The target is a nucleotidyltransferase domain-containing protein from the Terrabacteria group. Its binding site spans a helix, neighboring strands and loops, and combines a largely nonpolar surface with polar and basic side chains. The binder is a helical miniprotein of 75 residues.

Target sequence: MGVKERYAHLPPLPDDIRERLSRLGEVLRRHPVRLAYLFGSASRNLSGSADIDIAVLPGRGFSFRALYADLSLALGTDRLDLVDLRVAPPHLQAEIIATGRCILIQSEGESKCRAKYSL

Starting binder sequence: QSLKDMSREELKEELKLSVSVHSPFMVKLYKQLKEVEEKEEGEENEEEKEELKIHIEILTEMFTERIDEIKELLQ

All structures and binding outcomes here are predicted, and none has been measured.

At the start, binder helix 1 lies against target P90, H91, Q93, A94 and A98. Helix 2 covers target L35, Y37, L57, I97 and I105 and forms salt bridges with R34 and R114. Each mutant is made from, and compared with, the baseline, meaning the best design so far.

## Mutant 1

Variant L17S+H22Y is predicted to be affinity-preserving, and the baseline stands. Binder L17 rests against target P90 and H91, whereas serine only grazes H91. Tyrosine at 22 keeps the histidine's hydrogen bond to target Q93 and reaches P90. Either the leucine contact is dispensable or the tyrosine compensates for it.

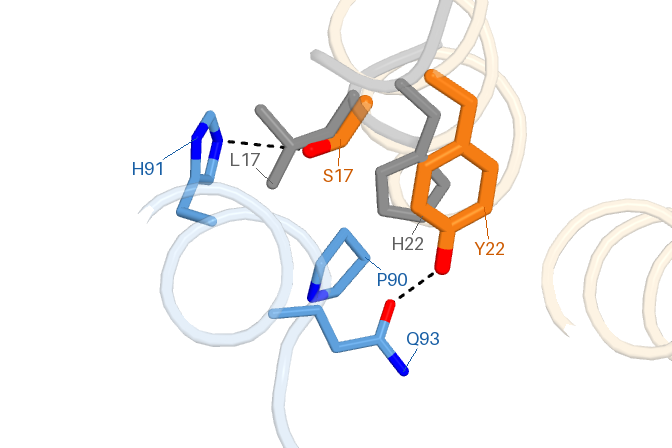
H22Y and L17S near target P90, H91 and Q93, with old side chains gray, new ones orange and target residues blue. These views use one predicted model apiece and draw its polar contacts as dashes; the text counts only contacts that most of the models share.

## Mutant 2

H22T+L59T is computed to be unfavorable for binding and is dropped. Threonine at 22 loses the hydrogen bond to target Q93. Binder L59 spans target L35 and I97, but the shorter, more polar threonine reaches only I97. Either loss could be responsible, and new contacts from binder M62 to target L85 and binder F63 to target Q93 do not make up the difference.

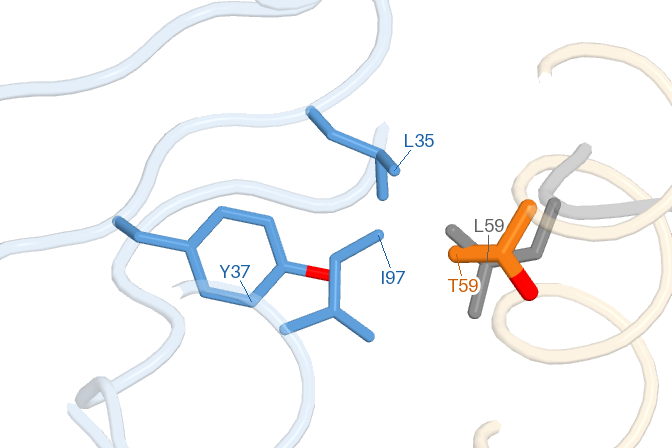
L59T beside target L35, Y37 and I97.

## Mutant 3

The prediction for L17V+L59G reads as a probable large loss in affinity, and the baseline stands. The leucines contact target P90 and H91 (from 17) and L35 and I97 (from 59), but the mutant cannot be placed reliably on the target. Glycine is the likelier cause, since it removes a nonpolar side chain and tends to destabilize helices, although its effect is not isolated.

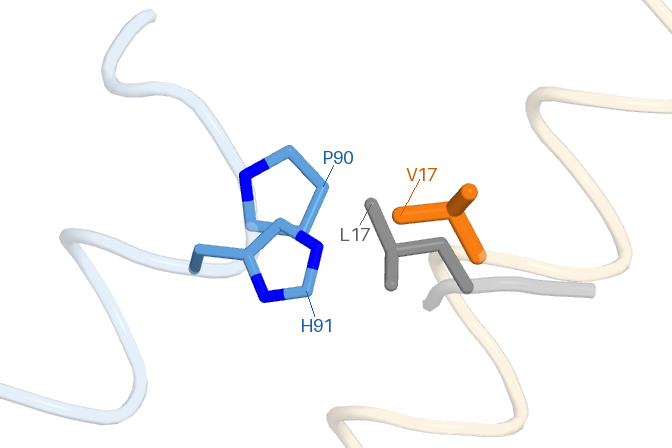
L17V with target P90 and H91.

## Mutant 4

Variant L17I+E51D is modelled as affinity-preserving and is not adopted. Isoleucine retains target P90 but not H91. Aspartate keeps the glutamate's salt bridge to target R114 and adds one to K112, while binder H22 loses its hydrogen bond to target Q93. The extra charge pairing brings no net benefit in this combination.

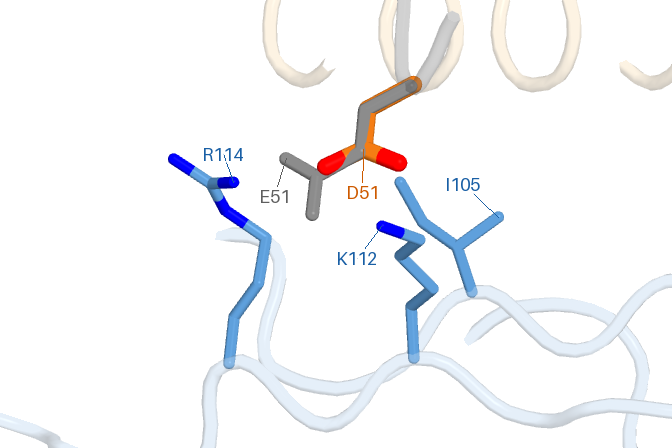
E51D near target I105, K112 and R114.

## Mutant 5

I58F+M62F is predicted to be unfavorable for binding and is discarded. Binder F58 keeps the isoleucine's contacts with target R34 and L35 and adds Q106 and S107. Binder F62 keeps target L57 and adds L85, R86 and Q93. The wider contact does not explain the decline, though rigid rings may fit this surface less well than aliphatic chains.

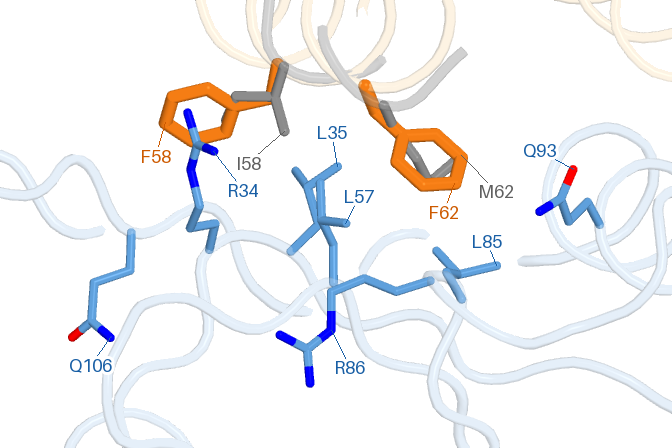
I58F and M62F among target R34, L35, L57, L85, R86, Q93 and Q106.

## Mutant 6

For P24A+K49I, the computed result is probably a gain in affinity, and this becomes the baseline. Neither position holds a lasting contact with the target before or after. Elsewhere, binder M62 gains target L85, binder H22 loses its hydrogen bond to Q93, and binder I54 leaves S107. These shifts offer no clear explanation. Replacing proline may regularize helix 1, but K49I could also contribute.

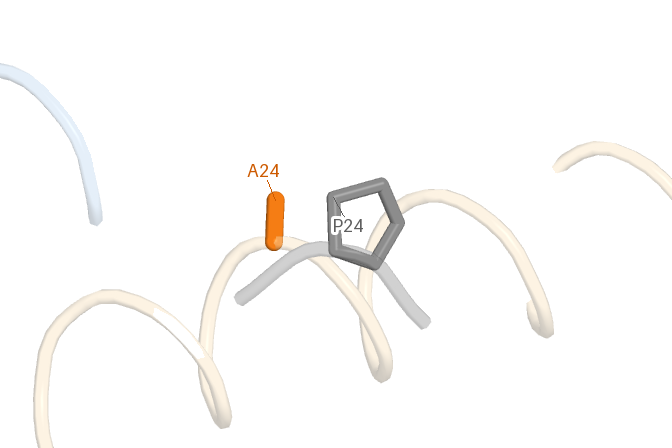
P24A, with no target residue near enough to be drawn.

## Mutant 7

Variant E51N+H55Q is predicted to be affinity-enhancing, and both changes carry forward. Asparagine at 51 gives up the salt bridge to target R114 and a contact with K112, lying instead against I105 and R114. Glutamine at 55 preserves the histidine's hydrogen bond to target Y37 and its contacts with C102 and I105, though not L35. Neutral amides appear to suit this partly polar patch, but their contributions cannot be separated.

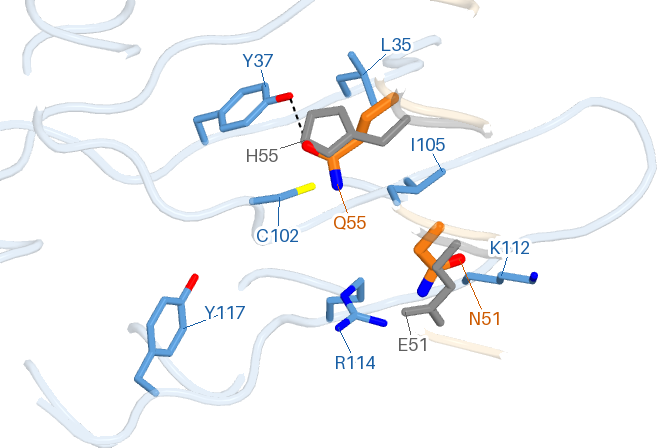
H55Q and E51N with target residues including Y37, C102, I105 and R114.

## Mutant 8

L17F+Q55L is modelled as unfavorable for binding and is dropped. Phenylalanine extends the contact at 17 from target P90 to H91 and A94. Other helix 1 contacts shift, and binder K28 loses a hydrogen bond to the backbone of target I97. Leucine at 55 meets target L35, I105 and Y117 but cannot hydrogen-bond to Y37. Those lost polar interactions plausibly outweigh the added nonpolar contact.

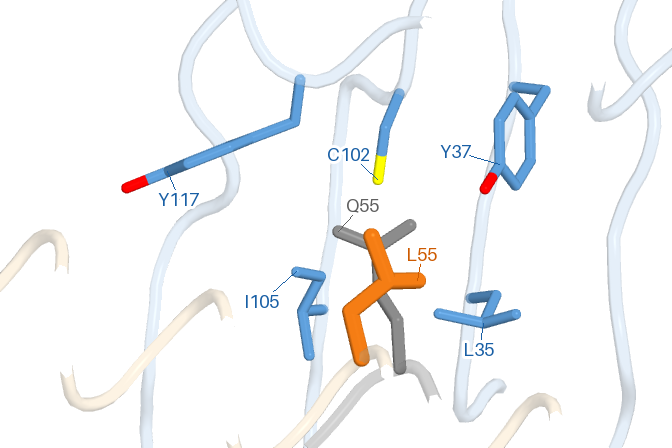
Q55L among target L35, Y37, C102, I105 and Y117.

## Mutant 9

E48Q+F63Q reads as a probable loss in predicted affinity, leaving the baseline in place. Position 48 gives up only a glancing contact with target R114. At 63, a ring lying against target Q93 gives way to a glutamine that hydrogen-bonds to it. The result suggests that this bond is a poor substitute for the broad aromatic surface.

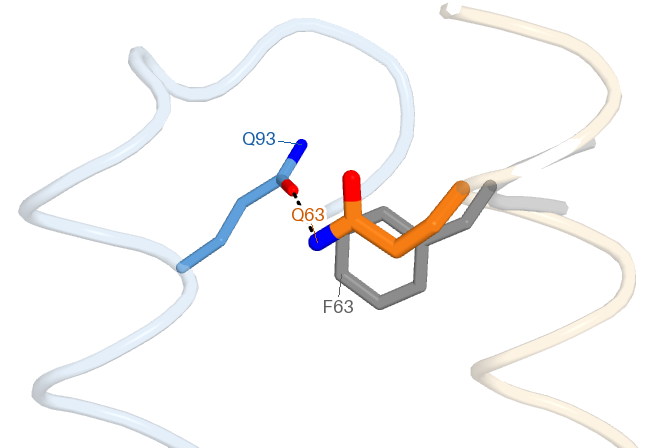
F63Q beside target Q93.

## Mutant 10

Variant E14Y+S18T is computed to be affinity-enhancing and becomes the baseline. Tyrosine contacts target P90, as glutamate does, and threonine skims P90 just as serine does. Binder R66 also gains a contact with target V87. Aromatic rings often stack well against proline, a possible reason for the gain, although threonine may share the credit.

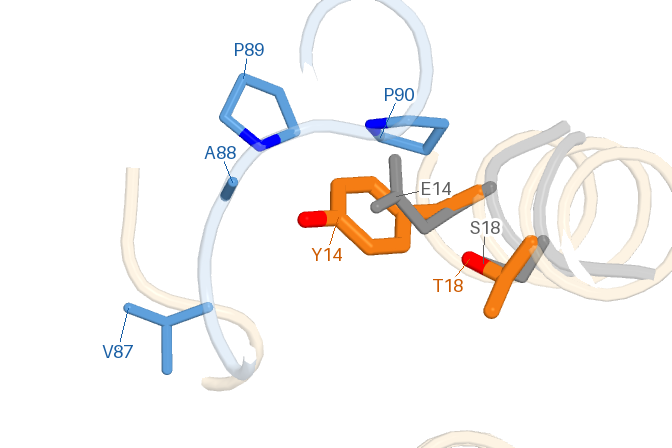
E14Y and S18T near target V87, A88, P89 and P90.

## Mutant 11

F25Y+E50W is expected to be unfavorable for binding and is not kept. Tyrosine at 25 meets target I97, as phenylalanine does. Position 50 remains peripheral, exchanging a faint contact with target K112 for one with S107. The contacts change too little to account for the loss.

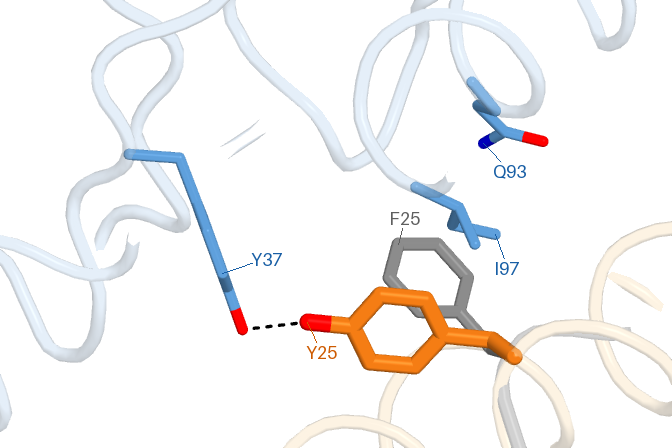
F25Y with target Y37, Q93 and I97.

## Mutant 12

The prediction for T18K+E61Q points to a large loss in affinity, and the baseline stands. Position 18 moves from brushing target P90 to hydrogen-bonding with Q93. Glutamine at 61 forfeits the salt bridge to target R34 and hardly reaches it. Binder I58 and R66 also lose target L57 and V87, respectively. The missing charge pair is a plausible cause, but the long lysine may also disturb the fit.

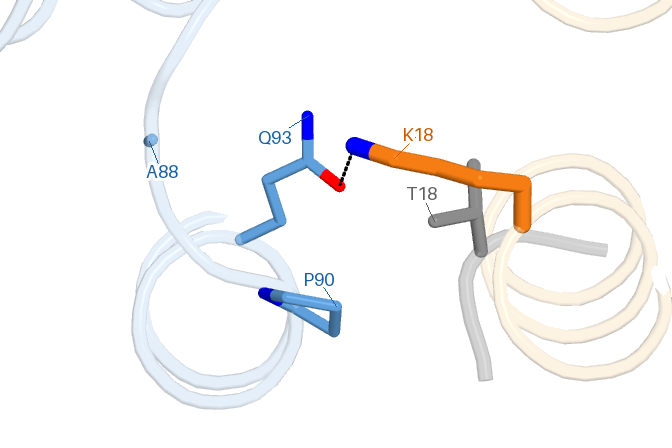
T18K near target A88, P90 and Q93.

## Mutant 13

Variant L17R+E47R is predicted to be affinity-preserving and is not adopted. Arginine at 17 maintains the contact with target P90. Charge reversal at 47 removes a salt bridge to target R114 and leaves only a light touch on A115. This bridge seems expendable, perhaps because exposed charge pairs on loops compete with water.

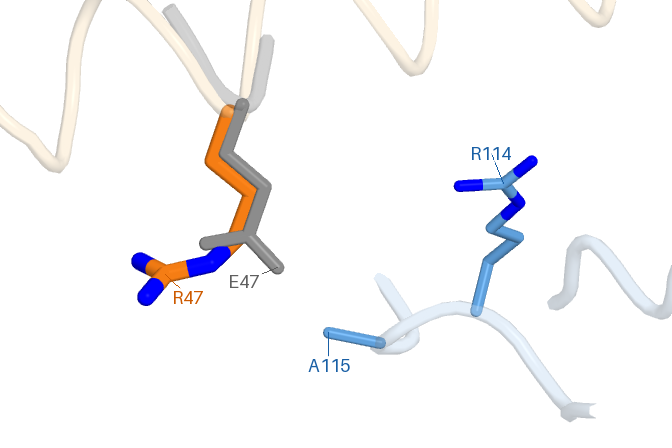
E47R beside target R114 and A115.

## Mutant 14

Y14L+F63L is modelled as strongly unfavorable for binding and is discarded. Leucine at 14 still meets target P90, but leucine at 63 loses Q93 and finds no stable partner. Binder V21 also leaves target Q93, and binder K28 loses its hold on I97, although binder L59 gains contact there. Hydrophobicity alone apparently cannot replace a ring at one or both positions.

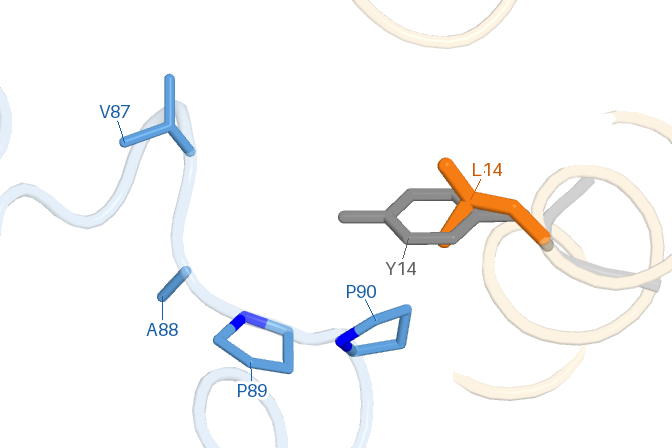
Y14L near target V87, A88, P89 and P90.

## Mutant 15

For A24T+F63E, the computed result is probably a loss in affinity, and neither change is kept. Position 24 loses a marginal contact with target I97, and glutamate at 63 does not engage Q93. Binder V21 and K28 again let go of target Q93 and I97, respectively, despite gains nearby. The recurring decline on replacing F63 suggests that its ring matters, though it is never changed alone.

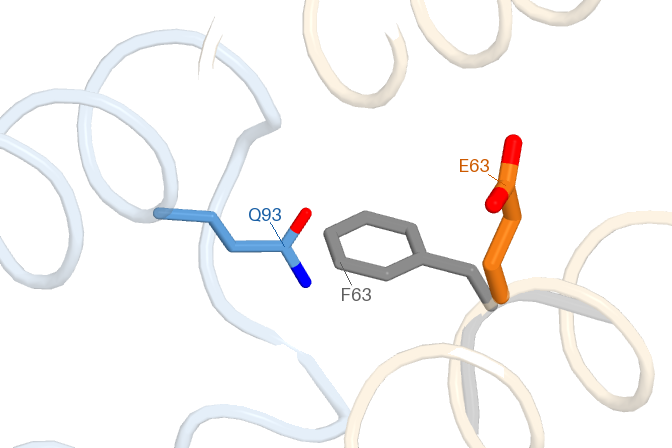
F63E with target Q93.

## Mutant 16

Variant F25N+E48P is predicted to be sharply affinity-lowering and is dropped. Asparagine keeps target I97 and adds A94, while position 48 has no persistent target contact in either form. Other contacts rearrange, with binder K28 losing its hydrogen bond to the target I97 backbone. Proline lacks a backbone amide hydrogen and may distort helix 2, but asparagine, itself a weak helix former, could contribute.

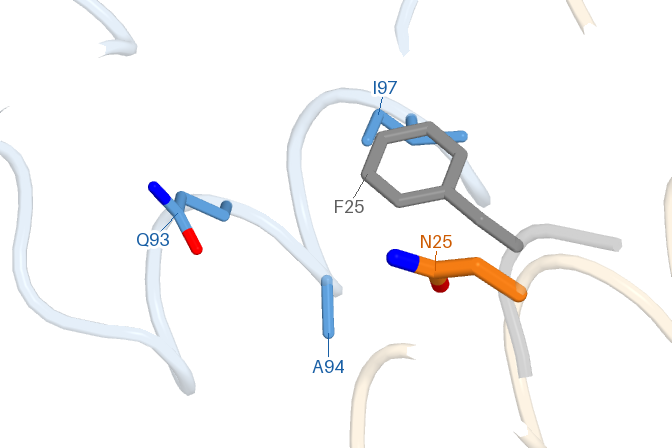
F25N beside target Q93, A94 and I97.

## Mutant 17

L17A+F25S is computed to be favorable for binding and becomes the baseline. The smaller side chains still reach target P90 (from 17) and I97 (from 25). Binder K28 leaves target I97, giving up that backbone hydrogen bond, and meets A98, while binder L29 and L59 close onto I97. Reduced bulk may let helix 1 settle differently against the target helix.

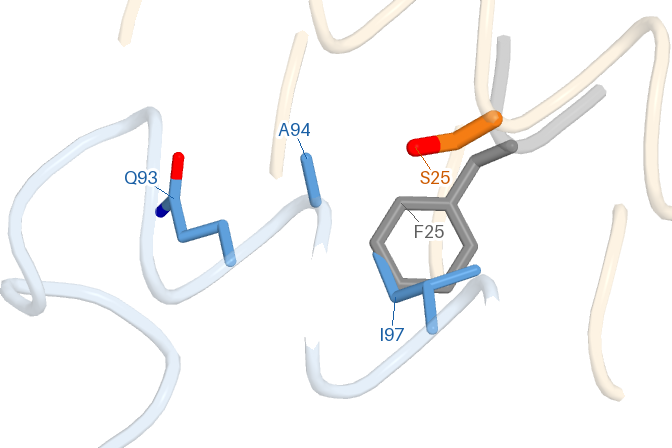
F25S beside target Q93, A94 and I97.

## Mutant 18

E48A+L59A reads as a probable large loss in predicted affinity, and the baseline stands. Binder E48 only brushes target Y117, whereas binder L59 sits against L35 and I97. With both shortened, no dependable bound arrangement emerges. Because alanine favors helices, loss of the leucine's nonpolar contacts is a likelier explanation than backbone disruption.

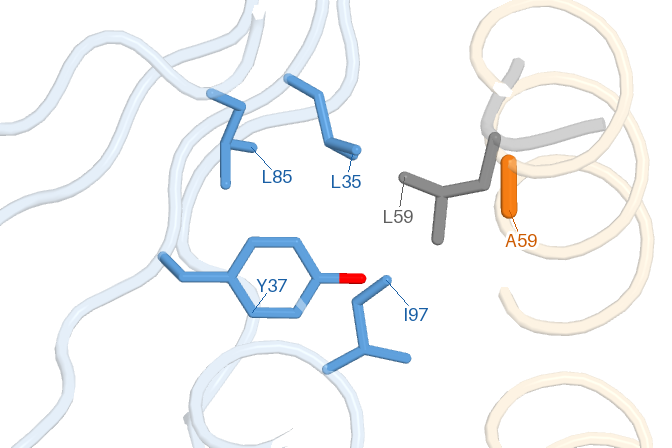
L59A with target L35, Y37, L85 and I97.

## Mutant 19

Variant E48K+I54L is modelled as affinity-preserving and is not adopted. Lysine at 48 loses the faint contact with target Y117, and leucine at 54 meets target I105 just as isoleucine does. Tolerance of charge reversal at 48 supports the inference that the losses in mutants 9 and 18 arise mainly at 63 and 59.

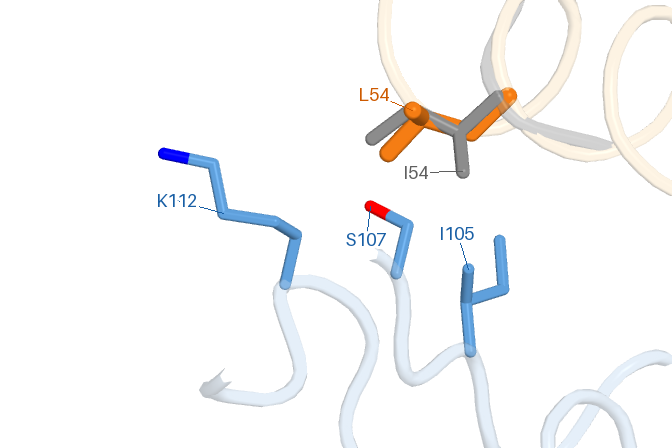
I54L near target I105, S107 and K112.

## The resulting design

The best design overall is mutant 17, which carries E14Y+L17A+S18T+P24A+F25S+K49I+E51N+H55Q. It is predicted to bind far better than the starting design, and its interface is modelled with confidence.

Final binder sequence: QSLKDMSREELKEYLKATVSVHSASMVKLYKQLKEVEEKEEGEENEEEIENLKIQIEILTEMFTERIDEIKELLQ

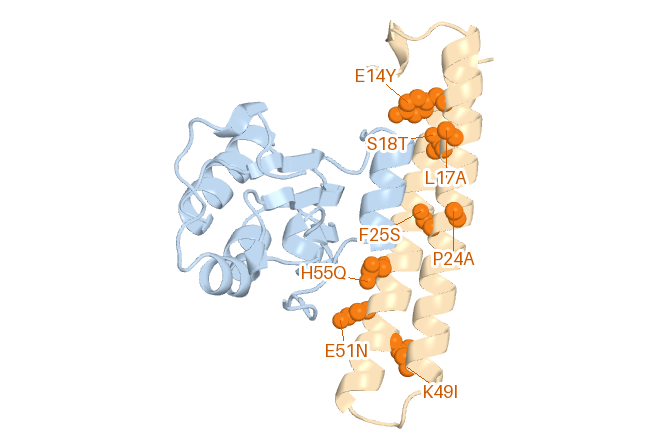
The whole final complex, with the target pale blue, the binder pale orange and side chains that differ from the start as orange spheres.

## What the target favors

The predictions favor a nonpolar core on binder helix 2, though paired changes make each single-position preference an inference. Leucine at 59, spanning target L35 and I97, and phenylalanine at 63, which ends up against I97, have the most consistent support. Binder I58 and M62 cover the adjoining surface and fare better than a pair of phenylalanines, while either isoleucine or leucine at 54 suits target I105.

Around this core, the predictions favor glutamine at 55 to hydrogen-bond with target Y37, together with asparagine at 51, and glutamate at 61 to pair with target R34. Salt bridges toward target R114 appear optional. On helix 1, the favored arrangement has tyrosine at 14 against target P90, threonine at 18, and valine at 21 against target P90, Q93 and A94. Position 17 tolerates varied side chains, and alanine there with serine at 25 does best, leaving binder L29 against target I97 and binder K28 hydrogen-bonded to the A98 backbone.

The predictions argue against shortening binder L59, replacing F63, removing the polar interactions at 55 or 61, placing proline within either helix, and adding bulk merely to touch more of the target.